An arginine on one helix of the target, ribonuclease VapC from Alphaproteobacteria, sits between two aspartates and a tryptophan of the starting nanobody. Every structure and binding outcome here comes from prediction, with nothing measured in a lab.

Target: MFSLDATTVVDFLRRPSPELVQRMAAAQRAGDLVICAVVLFELSYGAARKAHPTHLDRLNDFLDGGVTVLELDTADAWAAGQIRAELERNGQGIGPFDTLIAGQAKRRGLTLVTSNIREFARVPGLALEDWRA

Starting nanobody: QVQLQESGGGSVQAGGSLRLSCVASGSISFIYKTDWYRQAPGKQRELVAGIWSDGDAAYGDFVKGRFTISRDNAKNTVYLQMDSLKPEDTAVYYCAALVRYGGGRFEWYWGHGTQVTVSS

In silico complex, binder last:
Amino acid sequence: MFSLDATTVVDFLRRPSPELVQRMAAAQRAGDLVICAVVLFELSYGAARKAHPTHLDRLNDFLDGGVTVLELDTADAWAAGQIRAELERNGQGIGPFDTLIAGQAKRRGLTLVTSNIREFARVPGLALEDWRA
Amino acid sequence: QVQLQESGGGSVQAGGSLRLSCVASGSISFIYKTDWYRQAPGKQRELVAGIWSDGDAAYGDFVKGRFTISRDNAKNTVYLQMDSLKPEDTAVYYCAALVRYGGGRFEWYWGHGTQVTVSS
Repeated sequence: MFSLDATTVVDFLRRPSPELVQRMAAAQRAGDLVICAVVLFELSYGAARKAHPTHLDRLNDFLDGGVTVLELDTADAWAAGQIRAELERNGQGIGPFDTLIAGQAKRRGLTLVTSNIREFARVPGLALEDWRA
Repeated sequence: QVQLQESGGGSVQAGGSLRLSCVASGSISFIYKTDWYRQAPGKQRELVAGIWSDGDAAYGDFVKGRFTISRDNAKNTVYLQMDSLKPEDTAVYYCAALVRYGGGRFEWYWGHGTQVTVSS
């Protein structure tokens, strides 16, 4: 199961590389695509602030295309809180929304797909992929 | 598979020094970062130091300039030089590496740990 962050979804919707298209299509066919509800928040905000109908249409088409939105549950929130505290103690803090996304992915054993490898690599044991290769 | 083997742990008096080594072996593609963590009994694991593939380094706040992380890429080895050791540095020290493979995959590997004991 692949959890997509906002950077990966935006790359797919704008000018996806052939690798990104191929990986996305394969995961869609396998039913392996999820996003955290916090990622939906980020995508919704990004589309709304631009106030361009094409951006909202592309987002809606994407959400209809076999992606499961995962709600942030109690266990995800606990895991994200622990990760946030650990990273802050180490001087390696990441954004609060990124800690929620990483916490859900790590707790649920999901592979996080992101172009922000440098940021998410601060979270020990988090499985990562970058599909822009 | 990548295997990480820590060495260099042991007992030392306060104020002393130790040098830890983390040797990576196996099917190594590209080591993106290597971290040293430590865990004392009854405490949470904490980052001691980390080094990125570009040579950038980060340290836990408690280090306060006493430790230095370095890398020898030819030997697939990362070192942690620990100076001015204190009894509160007593812990098991773990090496962890994030390895990049083809297709943009990143995988974590963990060593078994090495004991460091600092007596007053």

Numbering runs sequentially along each chain, not by an antibody scheme. That arginine is the target's Arg118, which forms salt bridges with the binder's Asp54 and Asp56 and lies against its Trp52. The binder's CDR3 follows the target from Pro124 to Asp130. Each round mutates the baseline, meaning the best design so far, and is compared with it.

Round 1 puts glutamine in place of Arg105 and arginine in place of Phe106, both in CDR3. Arg105 rests against the target's Glu129, while Phe106 covers Ile117 and Leu128 and pairs with the Leu128 backbone. The variant is expected to be a much weaker binder, and no reliable complex emerges. Removing a positive charge beside a glutamate and adding one on a hydrophobic patch could each be responsible.

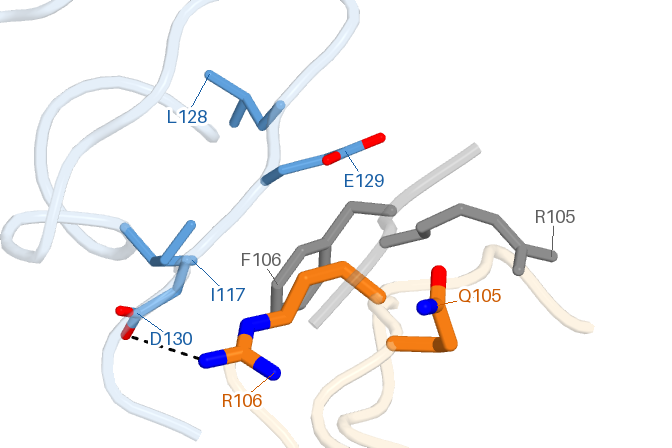
Gln105 and Arg106 near the target's Ile117, Leu128, Glu129 and Asp130, with old side chains gray, new ones orange and target residues blue. Only one of the repeated predictions is pictured each time, with dashes for its possible hydrogen bonds; only those that persist from model to model count as bonds in the text.

Round 2 tries isoleucine in place of Leu98, a CDR3 residue touching the target's Ala121. By the score it is far inferior, and its placement is uncertain. The two residues are isomers, so branching nearer the backbone may disturb the fit or the loop's shape.

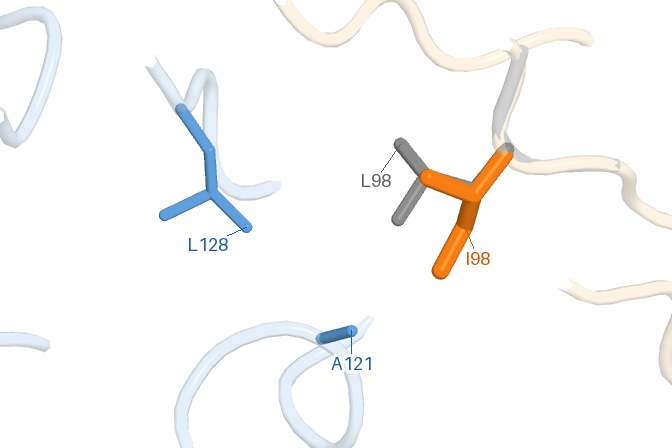
Isoleucine in place of Leu98, overlaid on the earlier pose beside the target's Ala121 and Leu128.

Round 3 uses asparagine in place of Gly104, which makes a backbone-to-backbone hydrogen bond from CDR3 to the target's Asp130. This design is expected to be a stronger binder and becomes the baseline. Asn104 keeps that bond, adds another to the Asp130 backbone and nestles against the residue. The binder's Arg45 also gains a salt bridge with Glu86. Asparagine tolerates many of the turn conformations glycine adopts, so it may add contact without straining the loop.

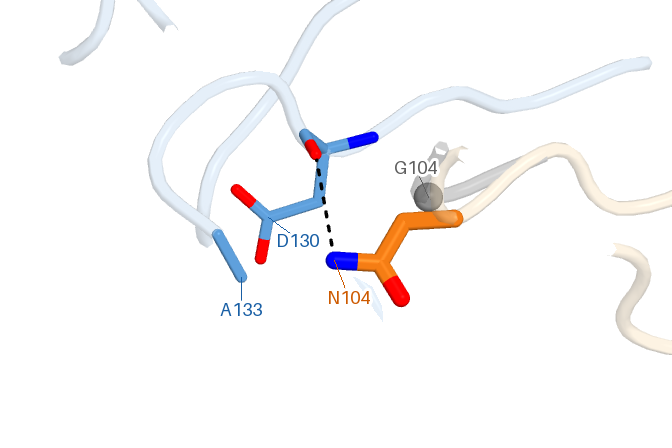
Asparagine in place of Gly104, with the target's Asp130 and Ala133.

Round 4 has arginine in place of Lys33, a CDR1 residue that only grazes the target's Ala121. The result is far inferior by the score. Arg33 does hydrogen-bond to the target's Gln92, so the contacts leave the drop unexplained.

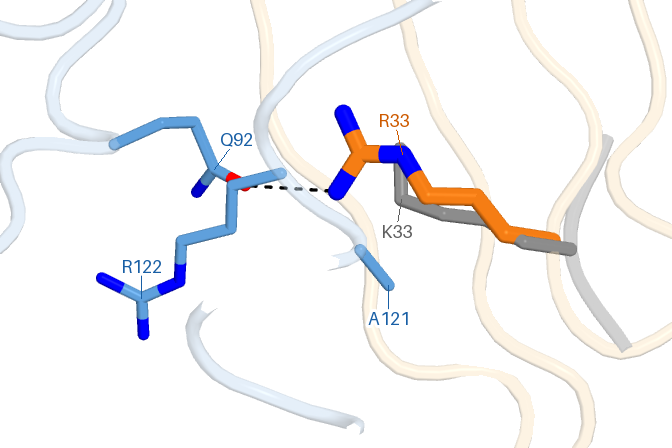
Arginine in place of Lys33, with the target's Gln92, Ala121 and Arg122.

Round 5 combines glutamine in place of Leu98, the Ala121 contact, with leucine in place of Gly103, which has a backbone hydrogen bond to the target's Arg23. A much weaker binder is expected, and the model finds no dependable arrangement. Glutamine brings polarity to a nonpolar contact and leucine restricts a flexible loop position, but their effects cannot be separated.

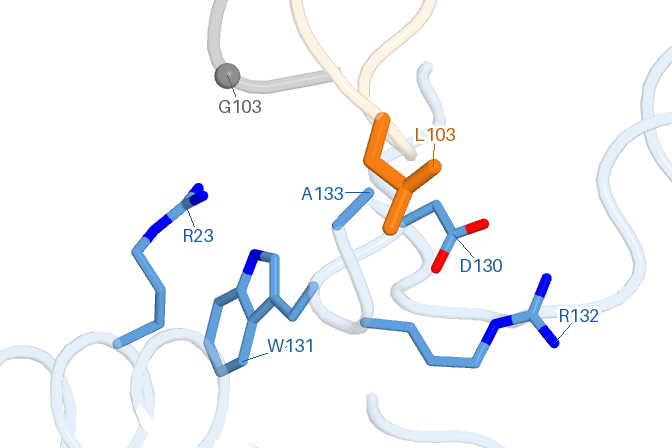
Leucine in place of Gly103, overlaid on the earlier pose near the target's Arg23, Asp130 and Trp131.

In round 6 there is histidine in place of Tyr32, whose CDR1 ring lies across the target's Ile117 and Ala121. It is inferior by the score. His32 retains only Ile117, and the binder's Trp52 loses touch with Arg122. The smaller, more polar ring probably covers this helix less well.

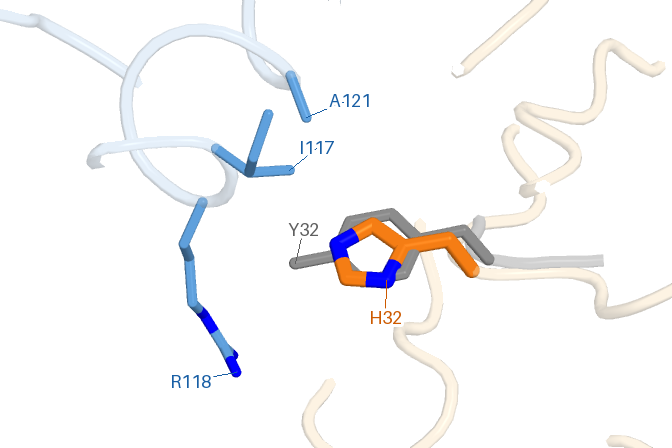
Histidine in place of Tyr32, with the target's Ile117, Arg118 and Ala121.

Round 7 pairs valine in place of Ala58, a CDR2 residue brushing the target's Gln92, with tyrosine in place of Phe106, the ring over Ile117 and Leu128. The pair is superior by the score, and both mutations carry forward. Val58 reaches Gln92 more fully, while Tyr106 preserves the old ring's contacts and backbone bond. This round alone cannot divide the credit.

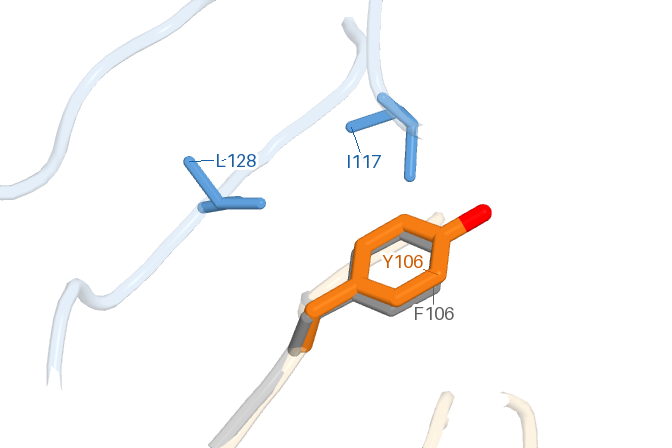
Tyrosine in place of Phe106, with the target's Ile117 and Leu128.

Round 8 brings threonine in place of Tyr32, tryptophan in place of Asp54 and glutamate in place of Asp56. The tyrosine covers the target's Ile117 and Ala121, and both CDR2 aspartates bridge to Arg118. This variant is expected to be a far weaker binder. Thr32 has no lasting contact, Trp54 merely leans on Arg118, and only Glu56 keeps a salt bridge. The binder's Trp52 again leaves Arg122. Lost ring coverage and lost charge pairing may both contribute.

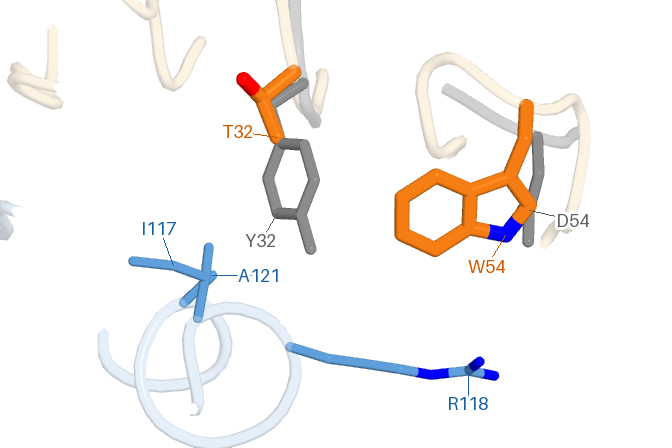
Threonine in place of Tyr32 and tryptophan in place of Asp54, with the target's Ile117, Arg118 and Ala121.

Round 9 sets leucine in place of Ile31 in CDR1, plus valine in place of Arg100 and phenylalanine in place of Tyr101 in CDR3. None of the old residues consistently touches the target. The prediction is for a stronger binder, so all three join the baseline.

The new side chains stay off the target too, but the binder's Trp108 now lies against the target's Val123 and hydrogen-bonds to its backbone. Meanwhile the binder's Tyr37, Val58 and Gly103 lose their contacts with Pro124, Gln92 and Arg23, respectively. The loops may settle differently, though no single mutation can be credited.

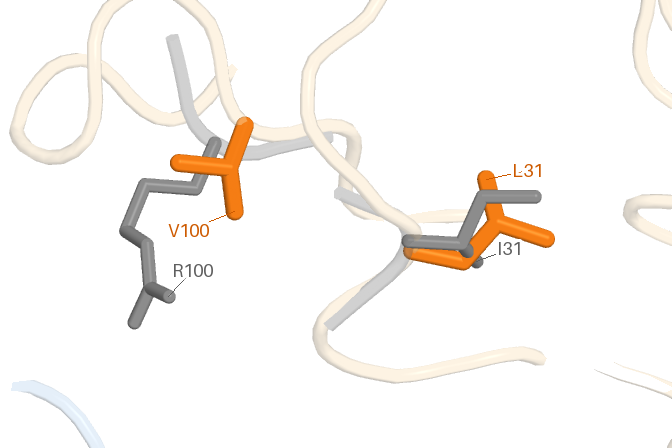
Leucine in place of Ile31 and valine in place of Arg100, with no target residue near enough to draw.

Round 10 tests serine in place of Phe30 in CDR1 and threonine in place of Ala57 in CDR2, two positions without stable target contact. The score hardly moves, and the baseline stays. Both new residues remain off the interface, which likely explains the tolerance, although the binder's Val58 regains Gln92.

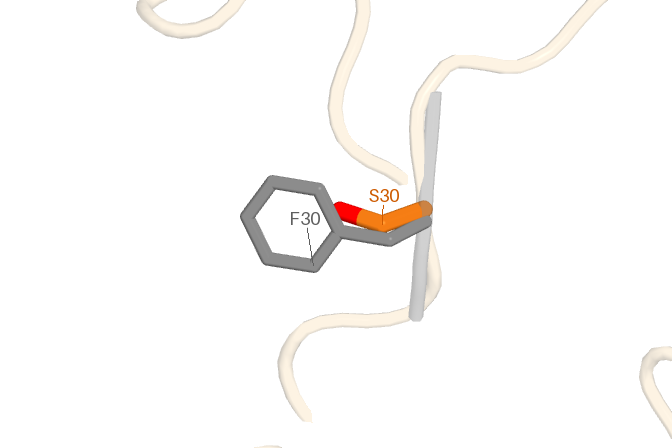
Serine in place of Phe30, with no target residue near enough to draw.

Round 11 returns to arginine in place of Lys33, which now lightly touches the target's Gln92 and Ala121. Predicted binding is about the same, so lysine stays. Arg33 forms the same Gln92 hydrogen bond as in round 4. Its effect seems to depend on the surrounding sequence, and in neither setting does that bond bring a net gain.

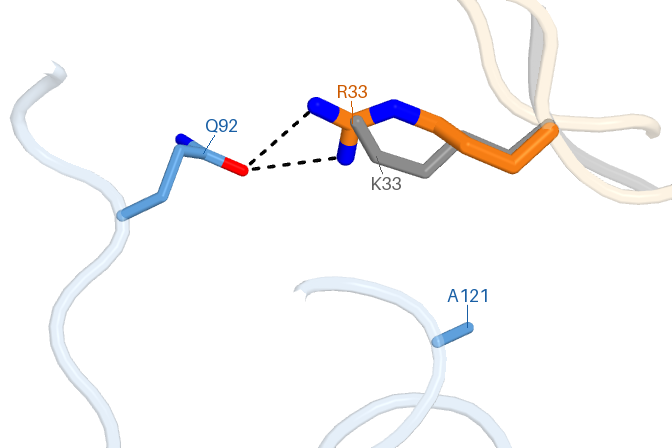
Arginine in place of Lys33, with the target's Gln92 and Ala121.

Round 12 isolates threonine in place of Tyr32, whose ring now spans the target's Ile117, Arg118 and Ala121. By the score, this is far inferior. Thr32 holds none of them, and in the binder's framework Arg45 loses its Glu86 salt bridge and Leu47 its backbone hydrogen bond to Asn90. Val58 regains Gln92 without making up the difference. Taken with histidine, this suggests that the site needs a broad ring.

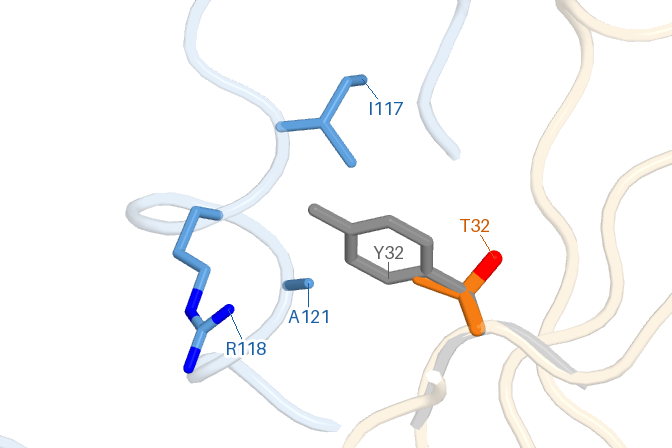
Threonine in place of Tyr32, with the target's Ile117, Arg118 and Ala121.

Round 13 puts asparagine in place of Val58, by now only skimming the target's Gln92. The variant is level with the baseline by the score, and valine stays. Asn58 makes equally slight contact, suggesting that this edge position cares little about polarity.

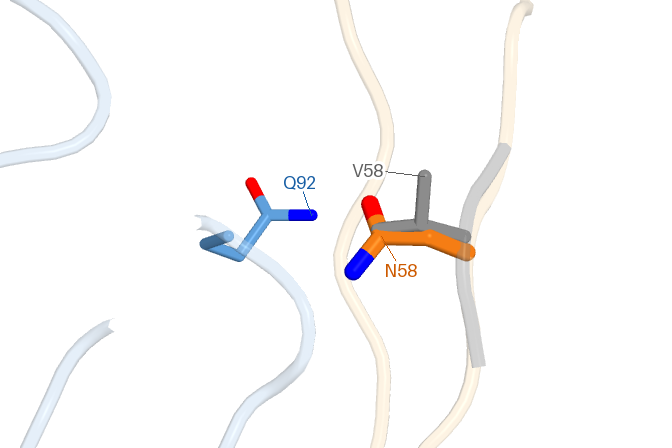
Asparagine in place of Val58, with the target's Gln92.

Round 14 restores phenylalanine in place of Tyr106, which covers the target's Ile117 and Leu128 and bonds to the Leu128 backbone. It is expected to be a much weaker binder. Phe106 keeps all those interactions, so they do not reveal why the hydroxyl matters. Still, this reversal points to tyrosine as the likely source of the gain in round 7.

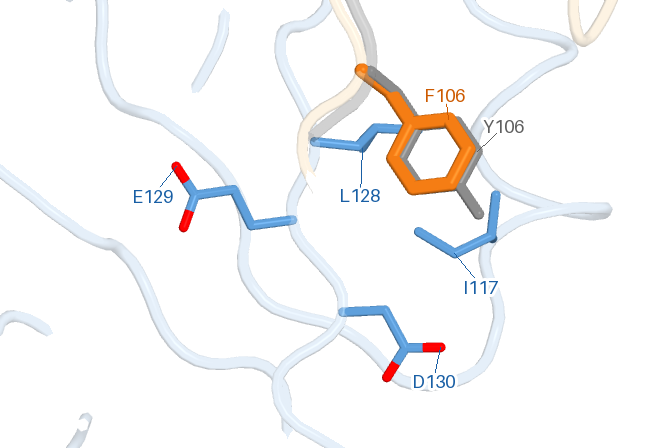
Phenylalanine in place of Tyr106, with the target's Ile117, Leu128, Glu129 and Asp130.

Round 15 tries histidine in place of Tyr106, on the same Ile117 and Leu128 patch. It comes out inferior by the score, though less so than phenylalanine. His106 keeps the contacts, while the binder's Asn104 swaps its backbone-to-backbone bond with Asp130 for another hydrogen bond to that backbone. One reading of all three rings is that this position prefers a large aromatic with a polar edge.

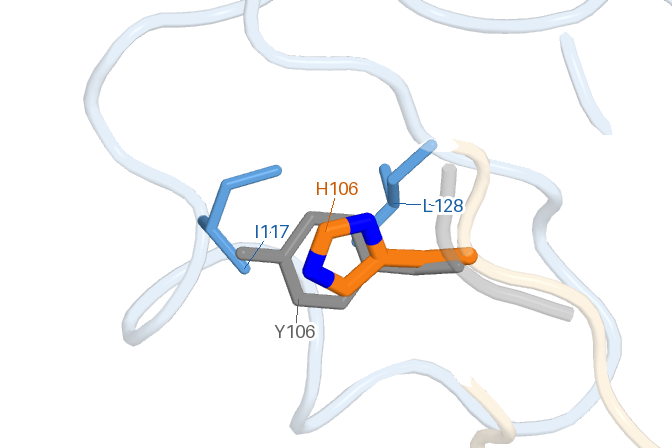
Histidine in place of Tyr106, with the target's Ile117 and Leu128.

Round 16 makes three mutations: glutamate in place of Asp54, lysine in place of Arg105 and methionine in place of Trp108. Asp54 bridges to the target's Arg118, Arg105 rests against Glu129, and Trp108 covers Val123 through Leu126 while hydrogen-bonding to the Val123 backbone. A far weaker binder is expected, with no trustworthy model of the complex. Methionine lacks tryptophan's flat surface and ring NH, a plausible cause, but the two charge-preserving mutations may also matter.

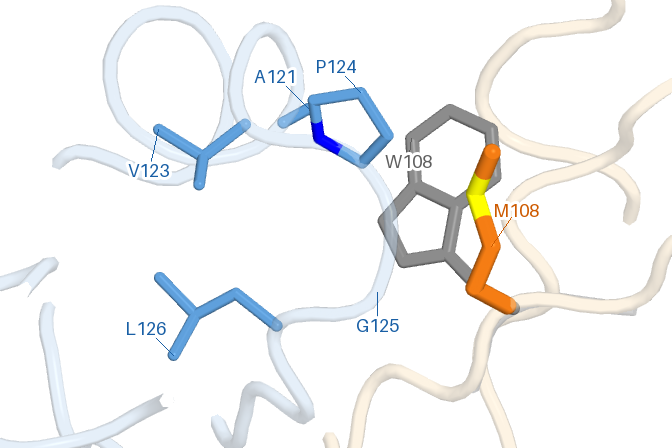
Methionine in place of Trp108, overlaid on the earlier pose along the target's Ala121 and Val123 through Leu126.

The best design is the one from round 9, carrying Leu31, Val58, Val100, Phe101, Asn104 and Tyr106. It is expected to be a much stronger binder than the start, and its interface is modelled with confidence.

Final nanobody: QVQLQESGGGSVQAGGSLRLSCVASGSISFLYKTDWYRQAPGKQRELVAGIWSDGDAVYGDFVKGRFTISRDNAKNTVYLQMDSLKPEDTAVYYCAALVVFGGNRYEWYWGHGTQVTVSS

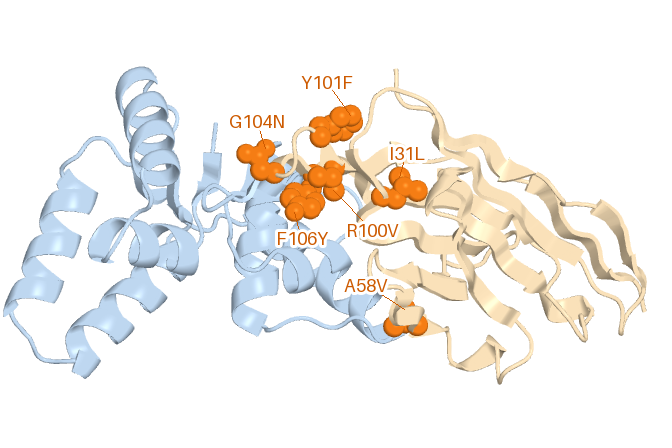
The final complex, with the target pale blue, the binder pale orange and side chains that differ from the start as orange spheres.

The predictions favor a binder that covers the target's Ile117, Ala121 and Leu128 with tyrosines at 32 and 106 and leucine at 98. They also favor asparagine at 104, beside the target's Asp130 backbone. The best model keeps Trp108 along the Val123 to Leu126 loop, Arg105 against Glu129, and Trp52 with both aspartates around Arg118, though none of these was varied alone. Its framework residues Gln44, Arg45 and Leu47 hold the target's Arg89, Glu86 and Asn90.

Binder positions 30, 57 and 58 look tolerant, and reaching for the target's Gln92 shows no clear benefit. The predictions argue against shrinking Tyr32, against isoleucine at 98 and against losing the hydroxyl at 106. On this surface, even a conservative mutation can carry a large predicted cost.